# A minibinder against a Haloarculaceae helix-turn-helix regulator

The starting design is a 65-residue helical minibinder that lays its first and second helices against a helix-turn-helix transcriptional regulator from Haloarculaceae. All structures and binding outcomes here are computed, and none has been measured.

Target sequence: MATDTKPEDPSDEAHVTDEHVLVSVLGDHPKTKILATFVGNPEMDFNVTEIADYANLKRDTVYKYLDTLKGWGLIEETRRVGNSQMYALNTENDANEAFAKFEWELLTHLGDKEQAGELDDQNNPLP

Starting design: HPPSKLEFFQMMPLMAKTYYEYLRIKKEKGLPLTKEERERVVSMLENAKNLDEMIEISKEILAAQ

Co-folded model of the target and the binder:
């Protein structure tokens, strides 16, 4: 039932925008946005409506890719709240650990390049 | 000793969000962003030994803006 696309307000920091460094560098693909949502909020679990809102995706798109990410062991089911299945990052997966480290290394590397004047204005993924 | 896997996952997003917010505030307020300050901020975040330290360092960095 796609009746609520705006769950109770999480912080703006939880939302993945098109300008998120992972999205800018790896590409604007639903799987990237979903993973960035979970990696940025590893302590939270989300239902599909919340994933759609935080990742800036339609619910149908989330359904399409969430099963794949779950099947790969990157995302896991946690609990049910009413009729809603909740999902969270699989924090025991070493690939997720490496991905979180990659984001940090990427941010700091690009920050250094921006300070050195080495980023093209049209291809600058920093805020 | 290194943080546990759980503590690592708590620290990494906070570190990234702090640095991202630092950059955003500088741009939003039109404040200068010097190499020395940027390197100091990165060093402070990378030297946090646990989640409690990361939380305190994050507050210090963002309050100084």
């Amino acid at each position: 039932m796609a009746t609520d696309t705006k769950p109770e307000d999480p912080s703006d920091e939880a939302h993945v925008t098109d300008e998120h460094v992972l999205v800018s560098v790896l590409g604007d693909h639903p799987k990237t946005k979903i993973l960035a949502t979970f990696v940025g909020n590893p302590e939270m679990d989300f239902n599909v409506t919340e994933i759609a809102d935080y990742a800036n995706l339609k619910r149908d798109t989330v359904y399409k890719y969430l099963d794949t990410l779950k099947g790969w062991g990157l995302i896991e089911e946690t609990r049910r709240v009413g009729n809603s299945q909740m999902y969270a990052l699989n924090t025991e997966n070493d690939a997720n650990e490496a991905f979180a480290k990659f984001e940090w290394e990427l941010l700091t590397h690009l920050g250094d390049k921006e300070q050195a004047g080495e980023l093209d204005d049209q291809n600058n993924p920093l805020p | 000793h290194p943080p546990s896997k759980l503590e690592f996952f708590q620290m990494m997003p906070l570190m990234a969000k702090t640095y991202y917010e630092y950059l955003r505030i500088k741009k939003e307020k039109g404040l200068p962003l010097t190499k020395e300050e940027r390197e100091r901020v990165v060093s402070m975040l990378e030297n946090a030994k646990n989640l409690d330290e990361m939380i305190e360092i994050s507050k210090e960095i963002l309050a100084a803006q």

Early in binder helix 1, F9 sits among target P42, L89, T91, N96 and E97. Further along, binder M12, M15 and Y19 meet target W104, and binder Y20, L23 and K27 reach P127 at the tip of the target's tail. Binder helix 2 follows the target helix that runs from W104 to Q115. Each mutant is made from the current lead, initially this design, and compared with it.

## The target's tail and W104 helix

L23I replaces a helix 1 leucine that rests on target P127. This form of the binder is predicted to grip the target about as tightly, and the lead stays the same. Isoleucine keeps the proline contact, which suggests that either branched shape fits. Binder K27 gains a salt bridge to target E114 without evident benefit.

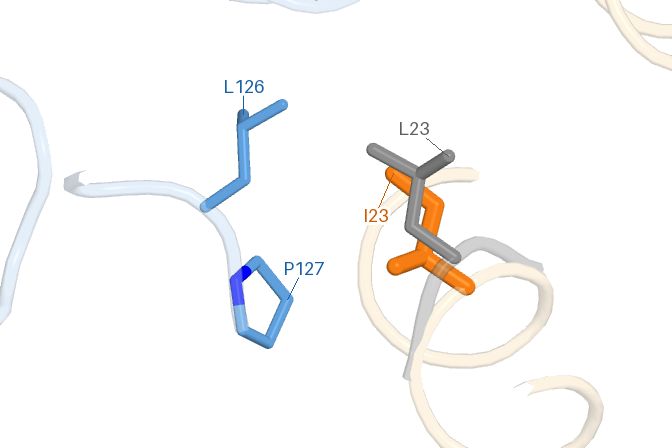
L23I beside target L126 and P127, with the old side chain gray, the new one orange and target residues blue. Throughout, dashed lines are the polar contacts of just the one model drawn; some don't hold up in repeat predictions, and the text doesn't count them.

V42D changes a helix 2 valine that lies against target T108. In the model, the replacement disfavors complex formation, and it is dropped. The aspartate loses the threonine contact and sits near target D112, so it probably trades useful packing for repulsion between negative charges.

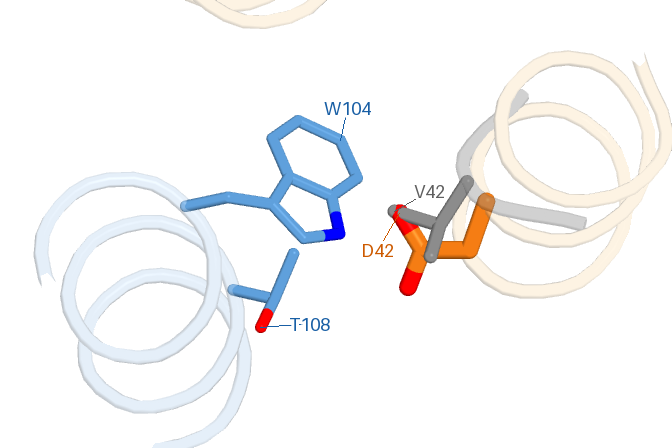
V42D with target W104 and T108.

M15P replaces a helix 1 methionine that touches target W104. Compared with the current lead, this mutant is the weaker predicted binder. Proline still reaches the tryptophan, but binder M12 loses it, and binder F8 leaves target A100. Proline lacks a backbone amide hydrogen and may distort the helix enough to shift these neighbors.

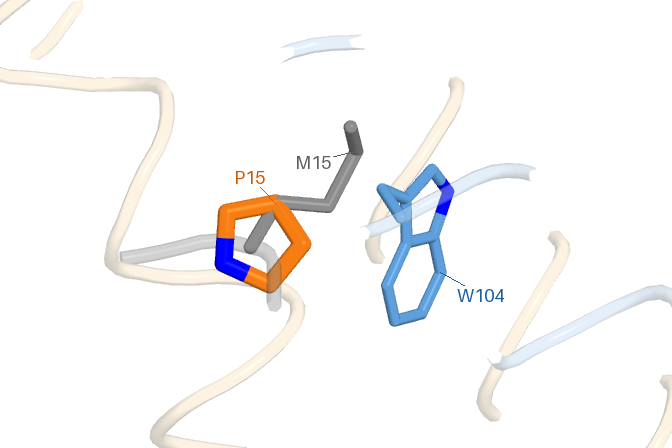
M15P with target W104.

E46Y replaces a helix 2 glutamate that leans on target W104 and hydrogen-bonds to it, close to the like charge of target E105. The tyrosine form is expected to grip less tightly. No reliable bound arrangement emerges, so its contacts are unknown. A bulky ring may be a poor substitute for a small hydrogen-bond acceptor here.

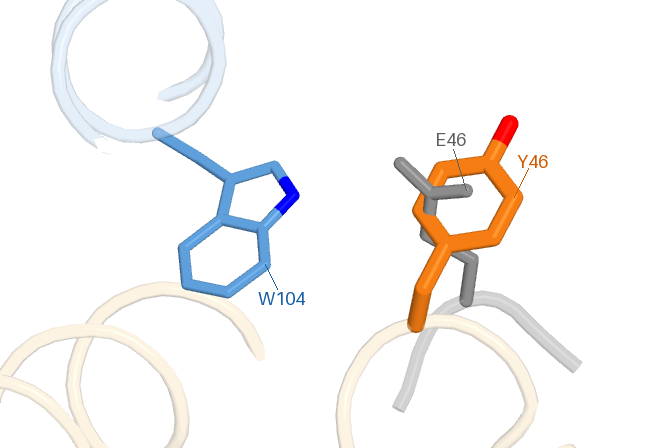
E46Y with target W104.

E46D shortens that same partner of target W104 by one carbon. The prediction leaves complex formation essentially unaffected, and the lead retains glutamate. Aspartate preserves both the packing and the hydrogen bond and is no longer close to target E105. The carboxylate seems to matter more than its reach.

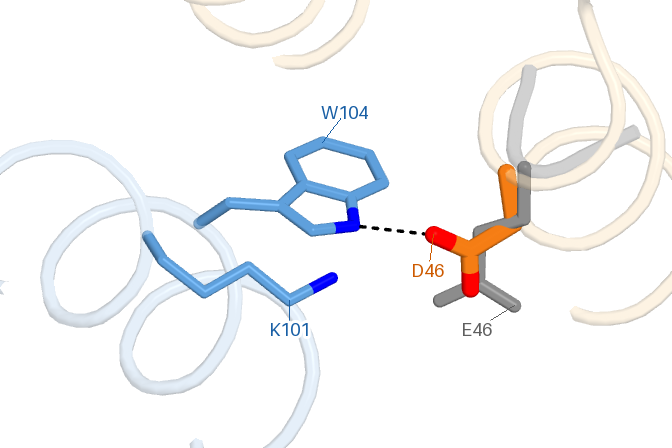
E46D with target K101 and W104.

M15Q puts a polar side chain in place of the methionine on target W104. The mutant is modelled as neither clearly stronger nor weaker, and it is not carried forward. Glutamine keeps the tryptophan contact. It also suits a helix, which supports the idea that proline's difficulty lies in the backbone.

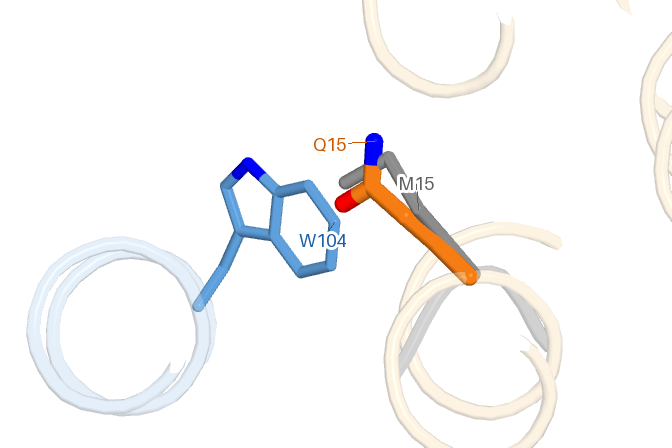
M15Q with target W104.

## Around target P127, E97 and W104

K27L replaces the lysine late in helix 1 that lies against target P127. This form is predicted to grip far less tightly. Its placement on the target is uncertain, so contacts cannot explain the loss. One possibility is that this position needs a charged, water-compatible side chain.

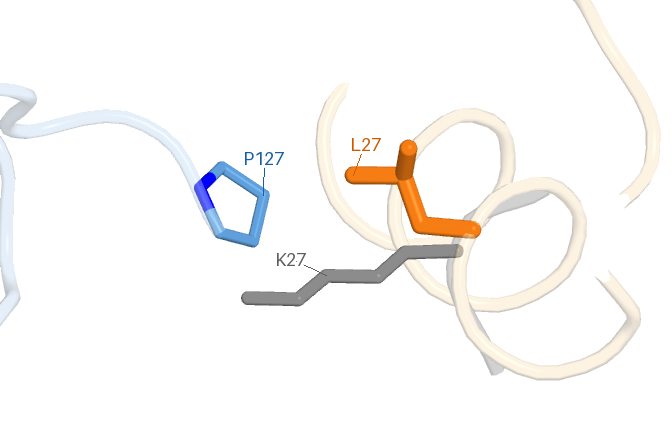
K27L laid onto the earlier design's pose, with target P127.

Y20F removes the hydroxyl from a helix 1 ring that touches target L107 and P127. By computation, it favors complex formation, and the mutant becomes the current lead. Phenylalanine keeps those contacts and adds target E19. Binder A16 now meets target E103, and hydrogen bonds link binder K27 to the target P127 backbone and the binder L33 backbone to target Q115. The shorter side chain may let the binder settle more snugly.

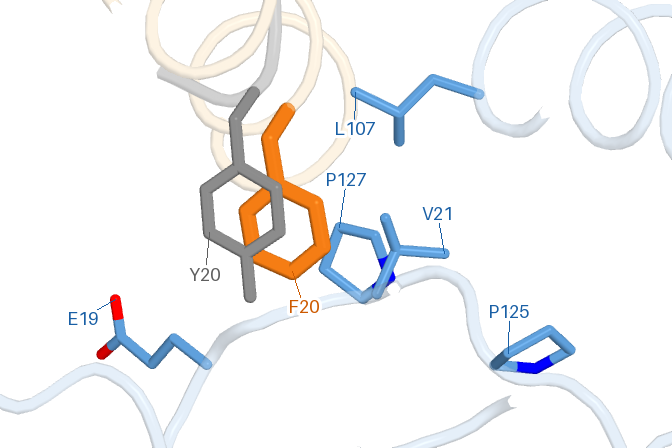
Y20F with target E19, V21, L107, P125 and P127.

F8Y adds a hydroxyl to a helix 1 ring that now rests on target E97 and K101. Built from the Y20F lead, this mutant is the weaker binder in the prediction. Tyrosine keeps target E97 but loses K101, and the hydrogen bond from binder L33 disappears. The hydroxyl may stop the ring from lying along the lysine's carbon chain.

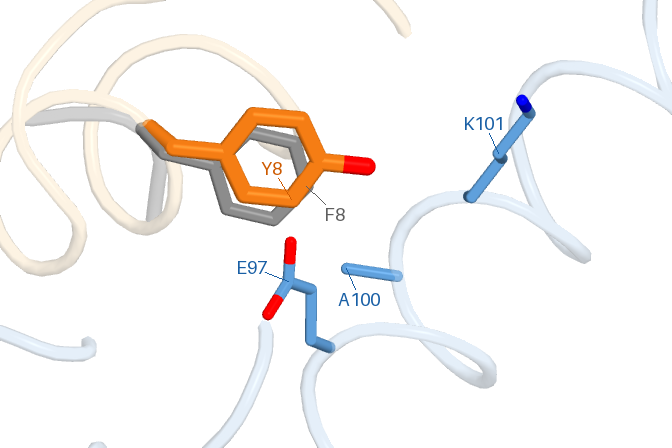
F8Y with target E97, A100 and K101.

L45Y enlarges a helix 2 leucine that contacts target W104. The modelled grip of this form is looser, so leucine stays. Tyrosine still touches the tryptophan, while binder E46 comes close to target E105. Making room for the ring may push these negative charges together.

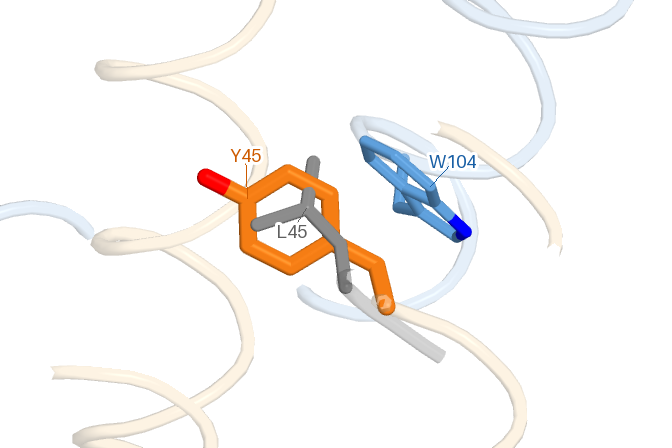
L45Y with target W104.

K27E reverses the charge of the lysine that touches target P127 and now hydrogen-bonds to its backbone. Predicted complex formation is about unchanged, as is expected binding, and the lead keeps lysine. Glutamate stays against the proline without the hydrogen bond, and binder F20 loses target E19. Neither that bond nor a positive charge appears essential.

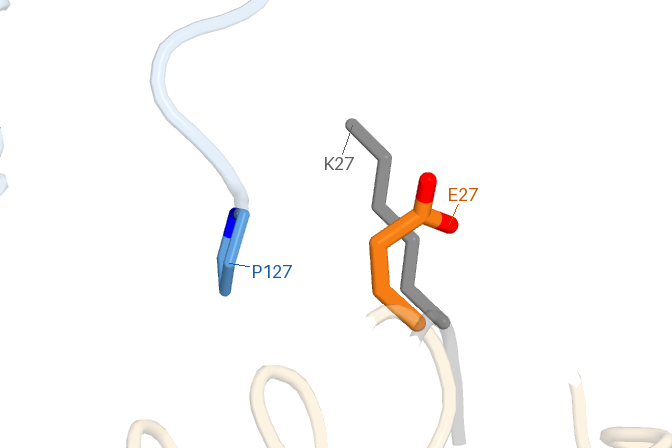
K27E with target P127.

K5Y replaces a lysine near the start of helix 1 that forms salt bridges with target D94 and E97. The mutant is expected to bind more weakly than the current lead. Tyrosine lies against target T91 and E92 and hydrogen-bonds to D94. On such an acidic patch, these contacts probably do not repay the lost charge pairing.

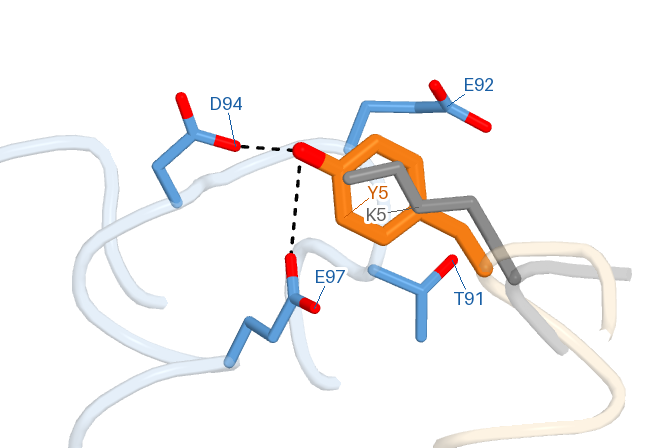
K5Y with target T91, E92, D94 and E97.

## Around target Q115, P127 and G40

R38M replaces a helix 2 arginine that lies on target D112 and Q115, with a salt bridge to the former and a hydrogen bond to the latter. The methionine form is predicted to grip more tightly, making Y20F+R38M the current lead. Methionine settles on target G111 and Q115, and binder L33 exchanges its backbone hydrogen bond for packing against that glutamine. Glycine leaves an open spot on the target helix, and a flexible nonpolar chain may cover it well enough to outweigh the lost polar bonds.

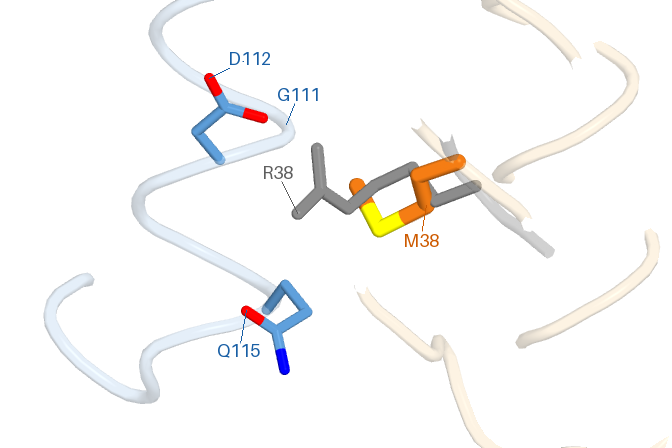
R38M with target G111, D112 and Q115.

K27M swaps the lysine on target P127 for an uncharged chain of similar length. In the model, this strongly disfavors complex formation, and no dependable pose is found. Leucine and methionine both fare badly here while glutamate is tolerated, so charge of either sign may be what counts, though the contacts do not show why.

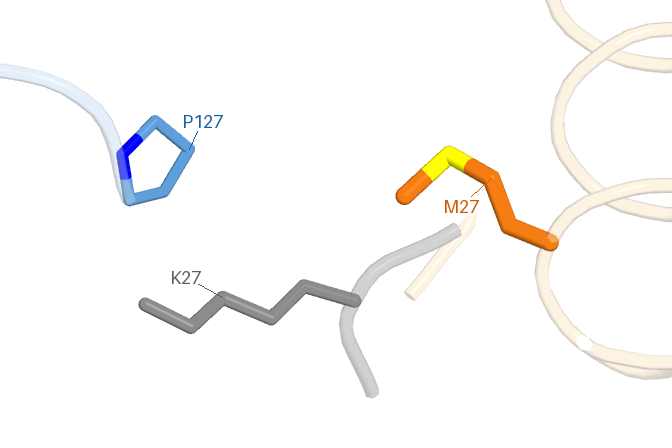
K27M laid onto the earlier design's pose, with target P127.

P13A replaces a proline within helix 1 that sits against target G40 and P42. This mutant is by far the stronger predicted binder, and Y20F+R38M+P13A becomes the current lead. Alanine keeps the same partners. Binder L6 gains target P42 and E43 and binder F9 gains target A100, although binder K5 lets go of target E92 and D94. Alanine probably allows a more regular helix while remaining small enough for this close approach.

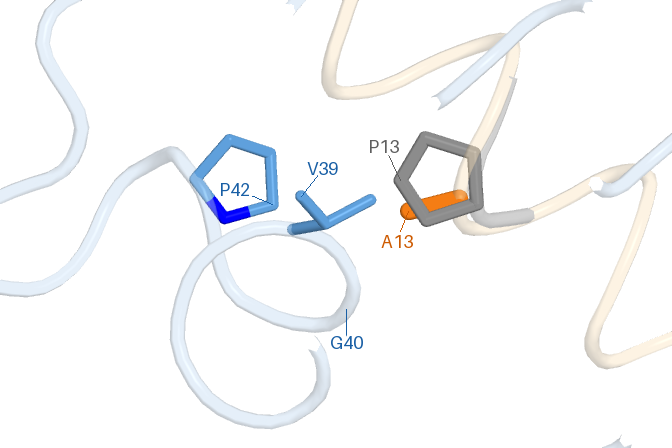
P13A with target V39, G40 and P42.

## The binder's loop and helix 1 rings

T34K changes a binder loop threonine that only grazes target Q115. The computed grip is about as tight as before, and the replacement is not kept. Lysine finds no lasting partner, probably because this position lies mostly outside the interface.

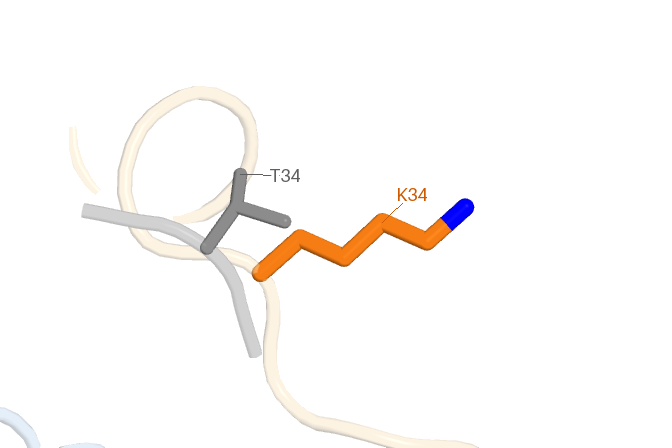
T34K, with no target residue near enough to draw.

L33E puts a charge on the neighboring loop position, where leucine rests against target Q115. It is predicted to disfavor complex formation heavily. Glutamate makes no consistent target contact, and the binder adopts a different pose. The leucine may help hold this end in place, through its target contact or by supporting the loop's shape.

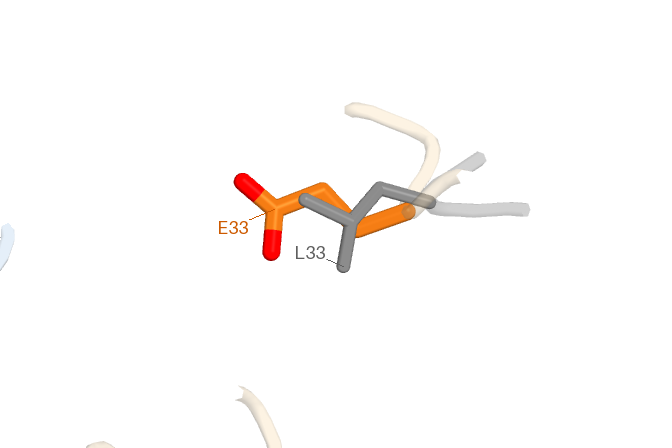
L33E with the old binder laid onto the new pose and no target residue near enough to draw.

F20H changes the helix 1 ring that touches target E19, L107 and P127. The mutant is modelled as neither stronger nor weaker to any clear degree, so phenylalanine stays. Histidine keeps target L107 and P127 and hydrogen-bonds to the backbone of target E19, which loses its salt bridge with binder R24. The site seems to accept a ring shorter than tyrosine, even a polar one.

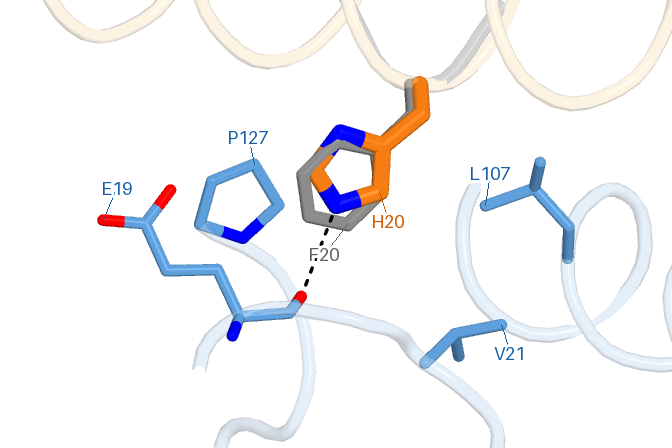
F20H with target E19, V21, L107 and P127.

F9E replaces the helix 1 phenylalanine nestled among target P42, L89, T91, N96, E97 and A100. This form is expected to grip far less tightly. The binder shifts to another pose, where the glutamate touches target H20, L107 and P127, hydrogen-bonds to the backbone of target V21 and nears the like charge of target E103. The original pocket probably needs a nonpolar ring and cannot accommodate a buried charge.

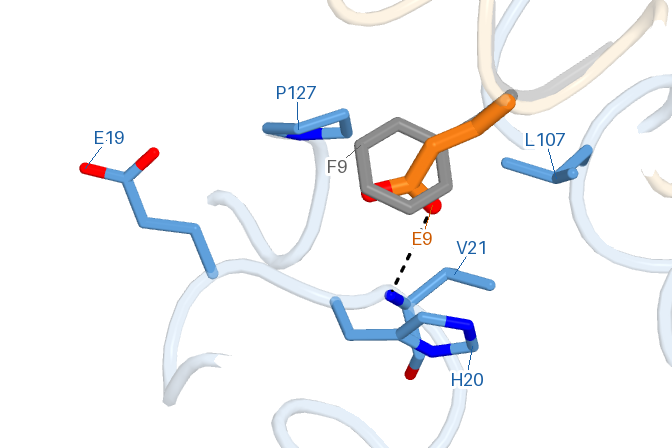
F9E with the old binder laid onto the new pose, showing target E19, H20, V21, L107 and P127.

## The whole interface

The best design is P13A+Y20F+R38M. Its predicted binding is far better than that of the start, and its interface is modelled with confidence.

Final design: HPPSKLEFFQMMALMAKTYFEYLRIKKEKGLPLTKEEMERVVSMLENAKNLDEMIEISKEILAAQ

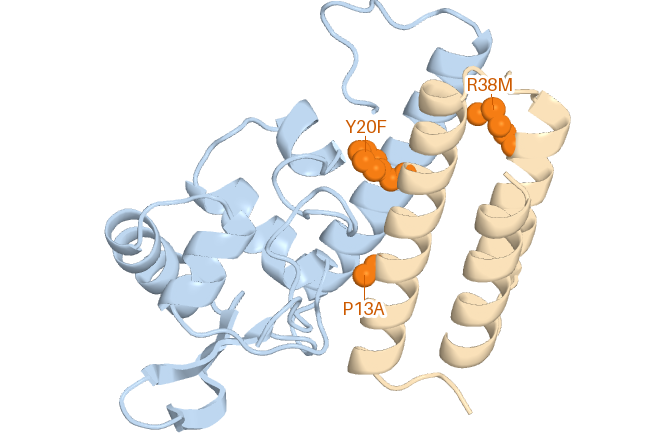
The final complex, with the target pale blue, the binder pale orange and the P13A, Y20F and R38M side chains as orange spheres.

The predictions favor a regular helix 1 with phenylalanine at binder position 9, filling the pocket beside target P42 and L89, and a small alanine at 13, against target G40. They prefer lysine to tyrosine at binder position 5, near target E97, and phenylalanine or histidine at 20, between target L107 and P127. Around target W104, they accept methionine or glutamine at binder position 15, leucine at 45 and either acidic residue at 46. Near target Q115 they favor nonpolar side chains, binder L33 and M38, while position 27 does best with a charge of either sign.

They disfavor proline at binder positions 13 and 15, tyrosine at 5, 8, 20, 45 and 46, and nonpolar chains at 27. They also weigh against acidic replacements at 9, 33 and 42, where hydrophobic side chains meet this acid-rich target.